User: A glutamate sits amid leucines, isoleucines and aromatic rings in this site on mitochondrial succinate dehydrogenase assembly factor 2 from Caenorhabditis briggsae. My binder is an antibody Fv.

Target: MTTLLGPITRRFLSATQIARSLTRAEVPGEQLDAKRARLLYQSKKRGILENDILLGNFAEENLKKMSEPELKAYDKLINGEHMEWDLFYYLSNKKTPPEDVEKCSVYQKVKKFVDEKRVPRS

Starting design: VH: EVQLVQSGAEVKKPGSSVKVSCKASGYTFSDDSASWVRQAPGQGLEWMGEISTFFDMIYYAQKFQGRVTITADESTSTAYMELSSLRSEDTAVYYCARRLFPELGFQYWGQGTLVTVSS VL: NFMLTQPHSVSESPGKTVTISCTRSSGSIGDNYVQWYQQRPGSAPTTVIYRDDERPSGVPDRFSGSIDSSSNSASLTISGLKTEDEADYYCQSVDISAYGRVFGGGTKLTVL

Predicted complex (target, then binder):
């Protein structure tokens, strides 16, 4: 990754952060209620204000109403190989999501929720 | 080299408004959020609000809702903060702070702009 | 919605260790990442800890951060104190319900 700012910006992404942003393994044997609790926690602790608010609020309102297949899709969406900024760009209409993300019904739920909650820049 | 340069100090009367600017140089304006943080003399840091140029989102601290307006001009890489209905307790140094990589906190801070509100 | 409370001042001798606390008034300290900033007199703040316990490049490893769920607090620990560490220190987190950022009240560290 190359930046205009200096040179040391790639060092801001620790090996742990890079590994986390590139891949996340599904938790083996995780019970459904534990998965909901984990995803709620993870939705609130994204590292950027925009995603903390948007995903945290989505999770608070929706996770207990979602089926197990929907929770698995949500898990993949927020804990997958995307950089945190890429998810932000998809939800903000600044970047077109990959076809598999765009066709994901859970992504469309998140997108609709975000669209309804946006405060227009003035 | 990244630099944030803020407009100069201002002396204002109660009831008036102030608009502080923060111009970024040394990078292409993208993936940027601009926060405004103030610090009254001898006091701590107080977050006022933030604008994200990517999301077209603006967040205002509840304390300042209705008195603060934050804007940005992406073509000049400049963010603005306007505070209205000034009171003596608004006397403070006003900082802009920008995040290029949000997980690292505020990476770049302007030099601060002293606003003095005196009757 | 919540406040972050820090001691007003702490002091310690060079070479020793100091810990600055940051207690969250409601909700869990673990719900959102905590950052720590250092501010020397007349200067803008700089980041010394982000994401609870990680250091930006250039920050000495004698600076460390931690979270304690039982006291609902974050801590900044500075070991091997140097006179150059004399500064004000602020914790900061996100308040999702208020759509904003919250700073602690600040702690003046004196190195004597």

How does it meet that glutamate?

Advisor: All structures and outcomes here are computed predictions, untested by experiment. With each chain numbered sequentially, the glutamate is target E50, which forms a hydrogen bond with heavy S52 and a salt bridge with heavy R99.

User: The first step pairs heavy F55L with light E54K. Heavy F55 lies against target E50, L54, F88, L91 and S92, while light E54 touches target Q17. What happens?

Advisor: The pair is predicted to weaken binding and is dropped. The pose shifts, the leucine misses target L91 and S92, and the lysine finds no lasting partner. Leucine may underfill the pocket, though either mutation could be responsible.

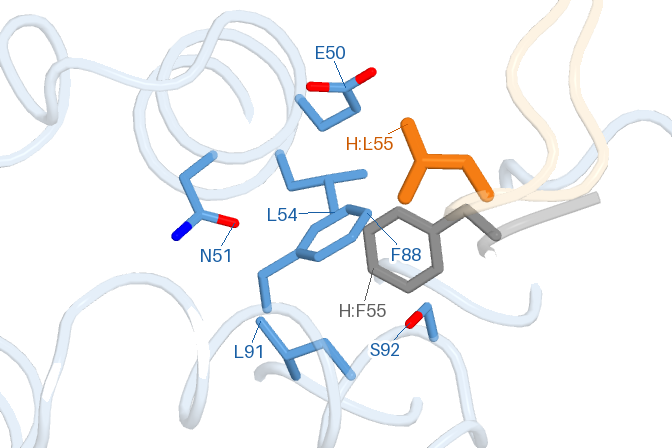
Heavy F55L, with the old side chain gray, the new one orange, and target residues including L54, F88 and L91 blue. Throughout, dashed lines are the polar contacts of just the one model drawn; the text goes by what most predictions agree on, which may be fewer bonds.

User: What about heavy L104P in CDR-H3? The leucine has no stable target contact.

Advisor: This is predicted to bind more tightly and becomes the best design so far. Proline only grazes target G47, but the pose shifts: heavy D56 makes a backbone hydrogen bond with target V119, and heavy M57 reaches target V114. Proline may restrict the loop to a favorable shape.

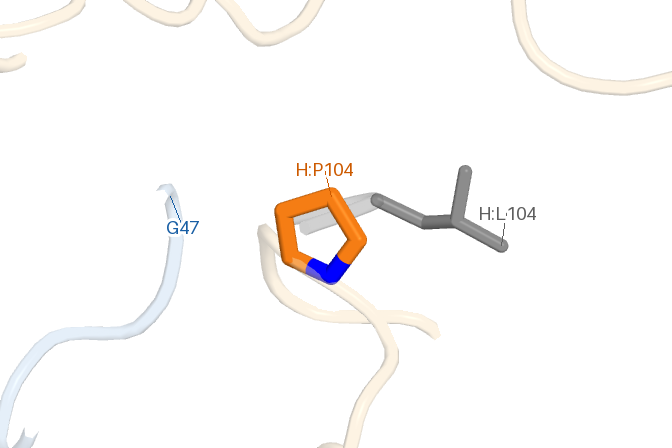
Heavy L104P near target G47, with the old binder overlaid on the new pose.

User: And heavy F55Y? That phenylalanine's pocket now includes target V114.

Advisor: It is predicted to bind worse, with some doubt, so phenylalanine stays. Tyrosine hydrogen-bonds to target N51 and the target E50 backbone but loses target L91 and V114, and neighboring heavy F54 loses packing too. Accommodating the hydroxyl may cost more than it returns here.

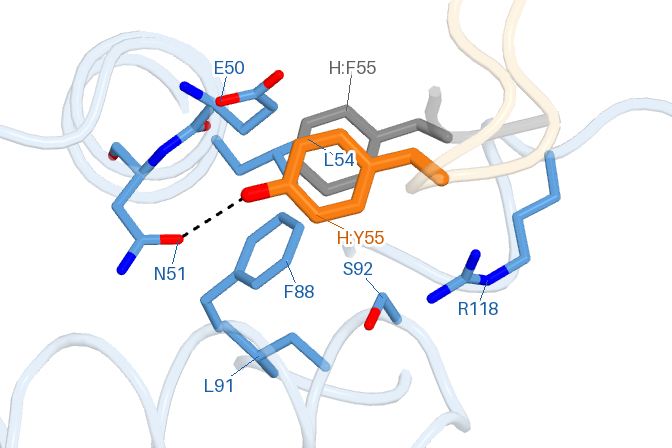
Heavy F55Y among target E50, N51, L54 and F88.

User: Heavy R99M replaces the arginine paired with target E50. How does it fare?

Advisor: The mutation is predicted to be neutral and is not kept. Methionine just brushes target I48, L49 and E50. The salt bridge may do little more than repay the cost of stripping water from its charges.

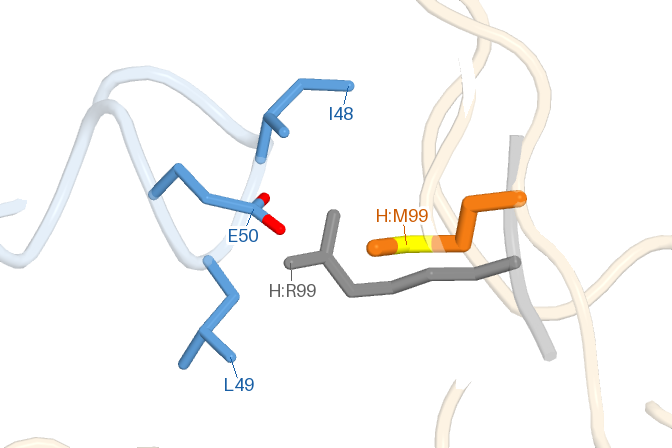
Heavy R99M beside target I48, L49 and E50.

User: How about heavy S52N with heavy F101H? The serine bonds to target E50, and the phenylalanine rests on target I48, W85 and F88.

Advisor: This is expected to be a weaker binder, though not certainly, and is set aside. In a different pose, asparagine keeps the hydrogen bond, while histidine touches target E50 and F88. A more polar ring may suit the hydrophobic patch less, but the mutations are not separated.

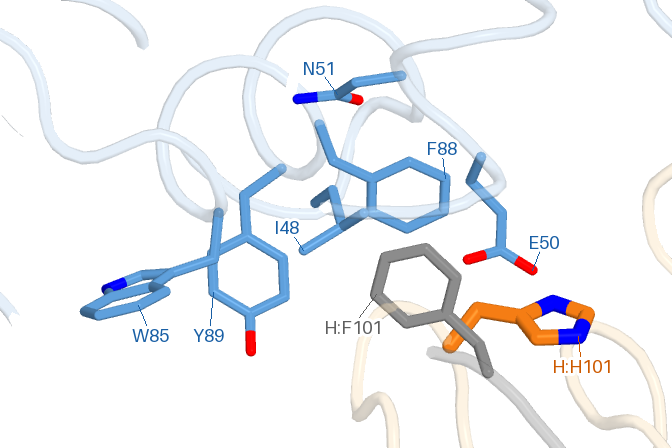
Heavy F101H with target I48, E50, W85 and F88.

User: Heavy E50 touches target L49 and lies near the target's own E50. What does heavy E50I do?

Advisor: It is predicted to strengthen binding and joins heavy L104P in the best design so far. Isoleucine makes no persistent contact at this stage, so the gain likely comes from removing repulsion between negative charges.

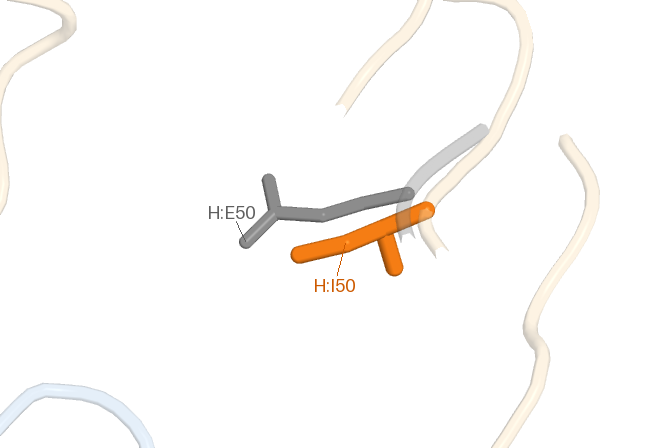
Heavy E50I, with the old binder overlaid on the new pose and no target residue close enough to draw.

User: Suppose heavy F55Y comes with light V94I. The phenylalanine occupies its pocket around target F88, and the valine touches target L49.

Advisor: Binding is predicted to stay about the same, so neither is kept. Tyrosine retains the pocket contacts and hydrogen-bonds to target N51 and the target F88 backbone. Isoleucine still touches target L49. The new bonds may merely replace bonds to water.

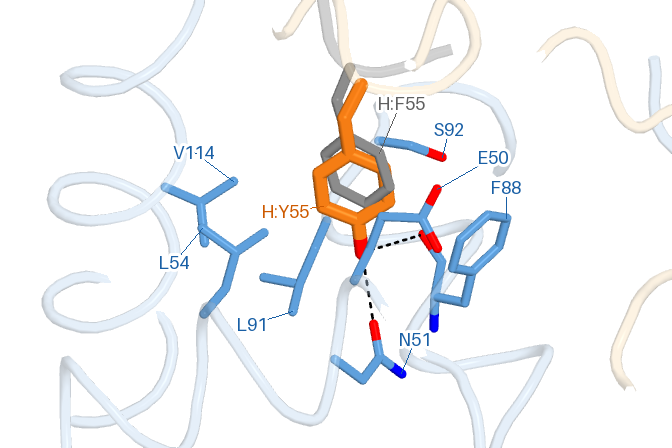
Heavy F55Y with target N51, F88, L91 and V114.

User: What of light R55W, in CDR-L2? The arginine has no regular partner on the target.

Advisor: The mutation is predicted to be deleterious, and arginine stays. Tryptophan finds no partner either, and the contact changes elsewhere do not clearly explain the loss.

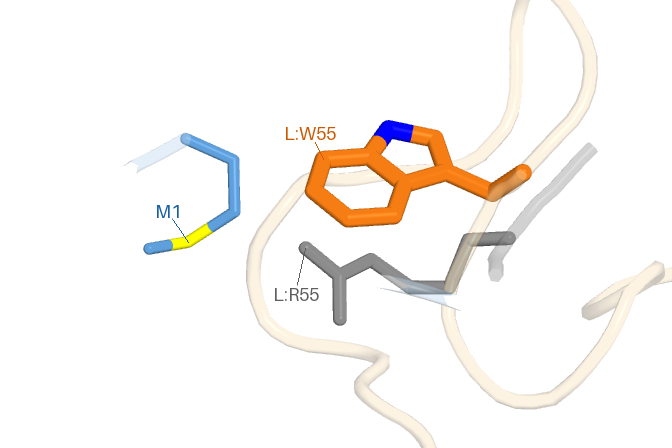
Light R55W with target M1.

User: Now heavy F55Y comes with light Y99E. The phenylalanine sits in the same pocket, while light Y99 touches target I53 and N57 and hydrogen-bonds to target K117. What follows?

Advisor: Together they are predicted to be beneficial, and both enter the best design so far. Heavy Y55 keeps the pocket packing and the backbone bond to target R118, adding a hydrogen bond to target N51. Light E99 touches only target I53. Its charge may suit nearby target K117, although no salt bridge appears. Neither mutation is tested alone on this background, so the credit belongs to the pair.

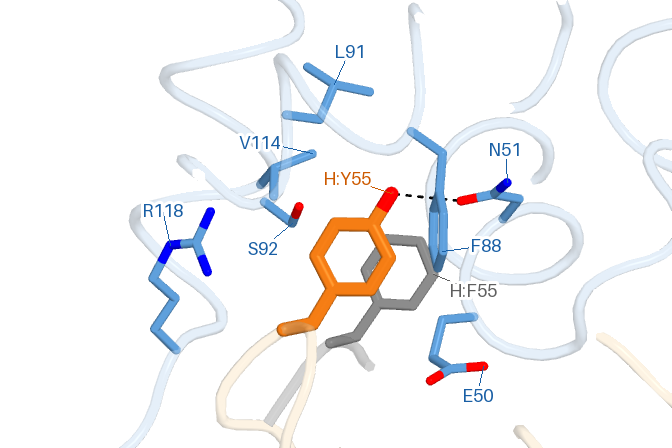
Heavy F55Y amid target N51, F88, V114 and R118.

User: Light Y33 lies against target K45 and G47. What comes of light Y33F?

Advisor: It is expected to bind about equally well and is not adopted. Phenylalanine keeps the same contacts, suggesting that the hydroxyl contributes little.

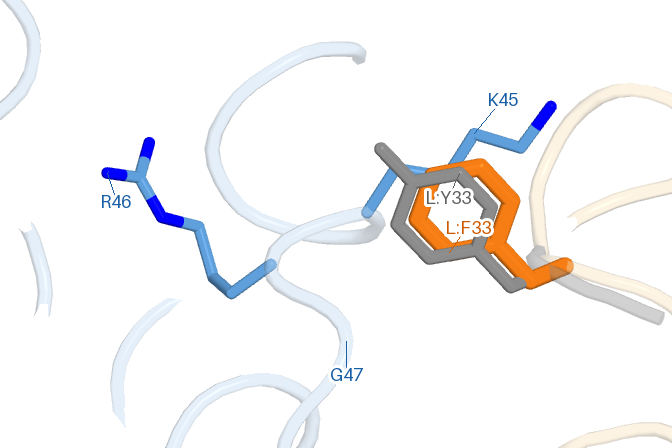
Light Y33F beside target K45, R46 and G47.

User: And heavy M57F? The methionine nestles against target L54, V114, K117 and R118.

Advisor: The predicted effect is neutral, so methionine remains. The ring meets the same residues, so this surface seems to accept either hydrophobic shape.

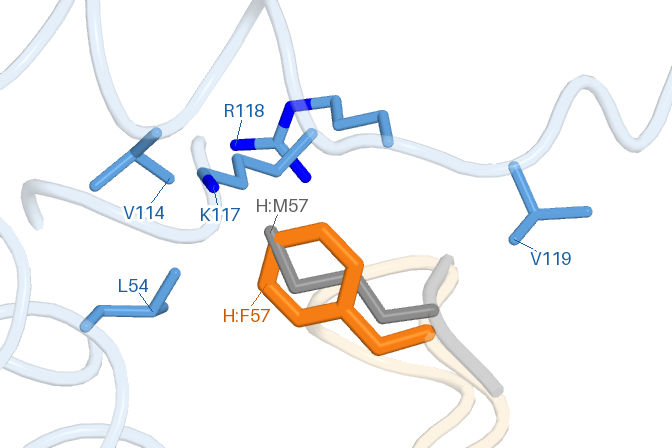
Heavy M57F against target L54, V114, K117 and R118.

User: Heavy S52 touches and hydrogen-bonds to target E50. How does heavy S52H compare?

Advisor: This design is predicted to bind more weakly and is dropped. Histidine keeps the bond and reaches target W85 and F88, but the pose shifts and heavy F54 loses target F88 and S92. The larger side chain may crowd its neighbor off that surface.

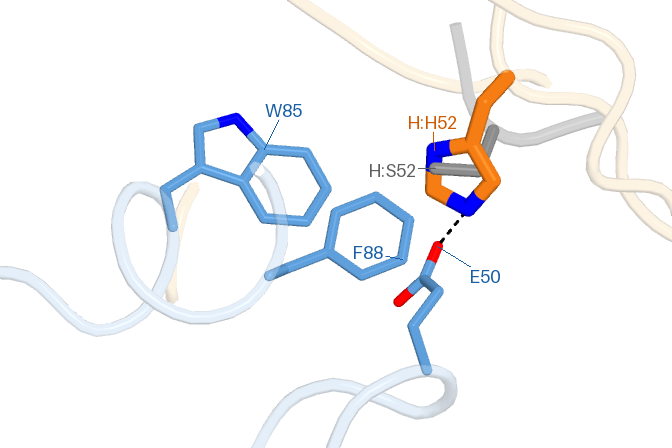
Heavy S52H with target E50, W85 and F88, the old binder overlaid on the new pose.

User: What about heavy F101I, where the ring contacts target I48, W85 and F88?

Advisor: It is predicted to bind worse, so phenylalanine stays. Isoleucine holds none of those contacts. Hydrophobicity alone seems insufficient, and the patch probably favors a broad ring with longer reach.

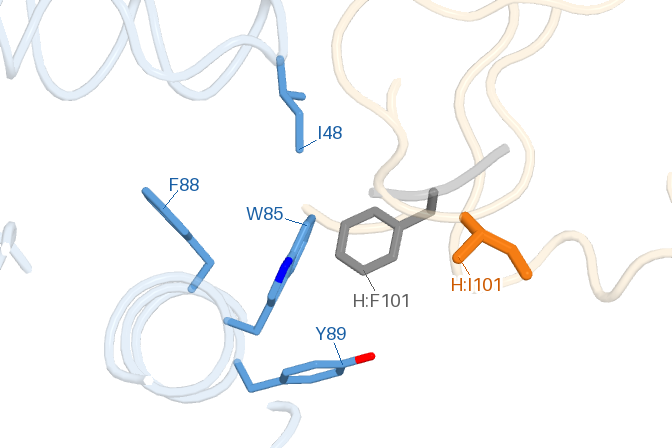
Heavy F101I near target I48, W85, F88 and Y89.

User: And light R55V, replacing that arginine with no stable target contact?

Advisor: This one is predicted to be neutral and is not kept. The valine backbone hydrogen-bonds to target R11, with no evident benefit. Arginine itself seems dispensable, so tryptophan's bulk may have been the earlier problem.

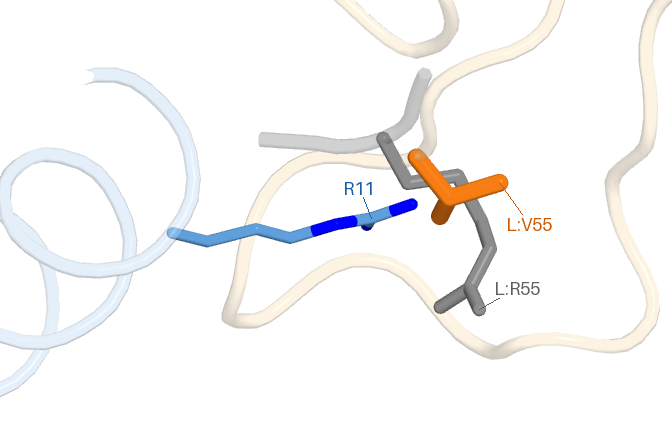
Light R55V near target R11, with the old binder overlaid on the new pose.

User: Which design is best overall?

Advisor: The one carrying heavy E50I, F55Y and L104P with light Y99E. It is predicted to bind far more tightly than the start, and its interface is modelled with confidence.

Final design: VH: EVQLVQSGAEVKKPGSSVKVSCKASGYTFSDDSASWVRQAPGQGLEWMGIISTFYDMIYYAQKFQGRVTITADESTSTAYMELSSLRSEDTAVYYCARRLFPEPGFQYWGQGTLVTVSS VL: NFMLTQPHSVSESPGKTVTISCTRSSGSIGDNYVQWYQQRPGSAPTTVIYRDDERPSGVPDRFSGSIDSSSNSASLTISGLKTEDEADYYCQSVDISAEGRVFGGGTKLTVL

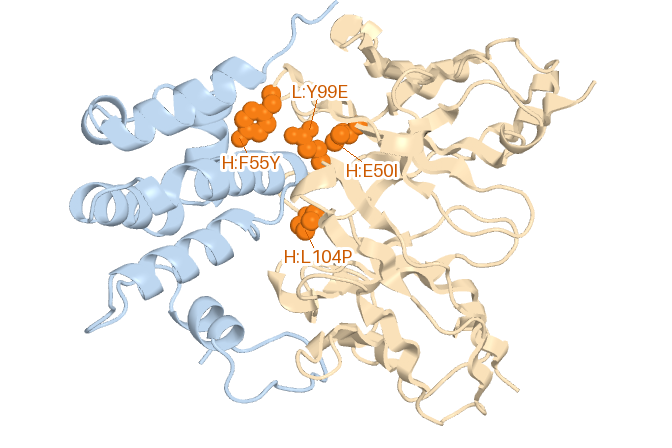
The whole final complex, with the target pale blue, the binder pale orange and the mutated side chains as orange spheres.

User: What does this target want from a binder?

Advisor: The predictions favor aromatic rings around target F88: heavy F54 alongside it, heavy F101 reaching target I48 and W85, and a large ring at heavy 55 filling the pocket by target L54 and L91. Tyrosine there comes out ahead only together with light E99. Near target E50, they favor a small hydrogen-bonding residue at heavy 52 and an uncharged one at heavy 50. Proline suits heavy 104.

At the edges, heavy D56 and E74 pair with target R121, and light D31 and D52 with target K44 and K45, though no step tests these. Methionine is tolerated at heavy 99, as is phenylalanine at heavy 57 or light 33. The predictions argue against a negative charge beside target E50, bulky rings at heavy 52 or light 55, and an aliphatic replacement at heavy 101 or, less certainly, heavy 55.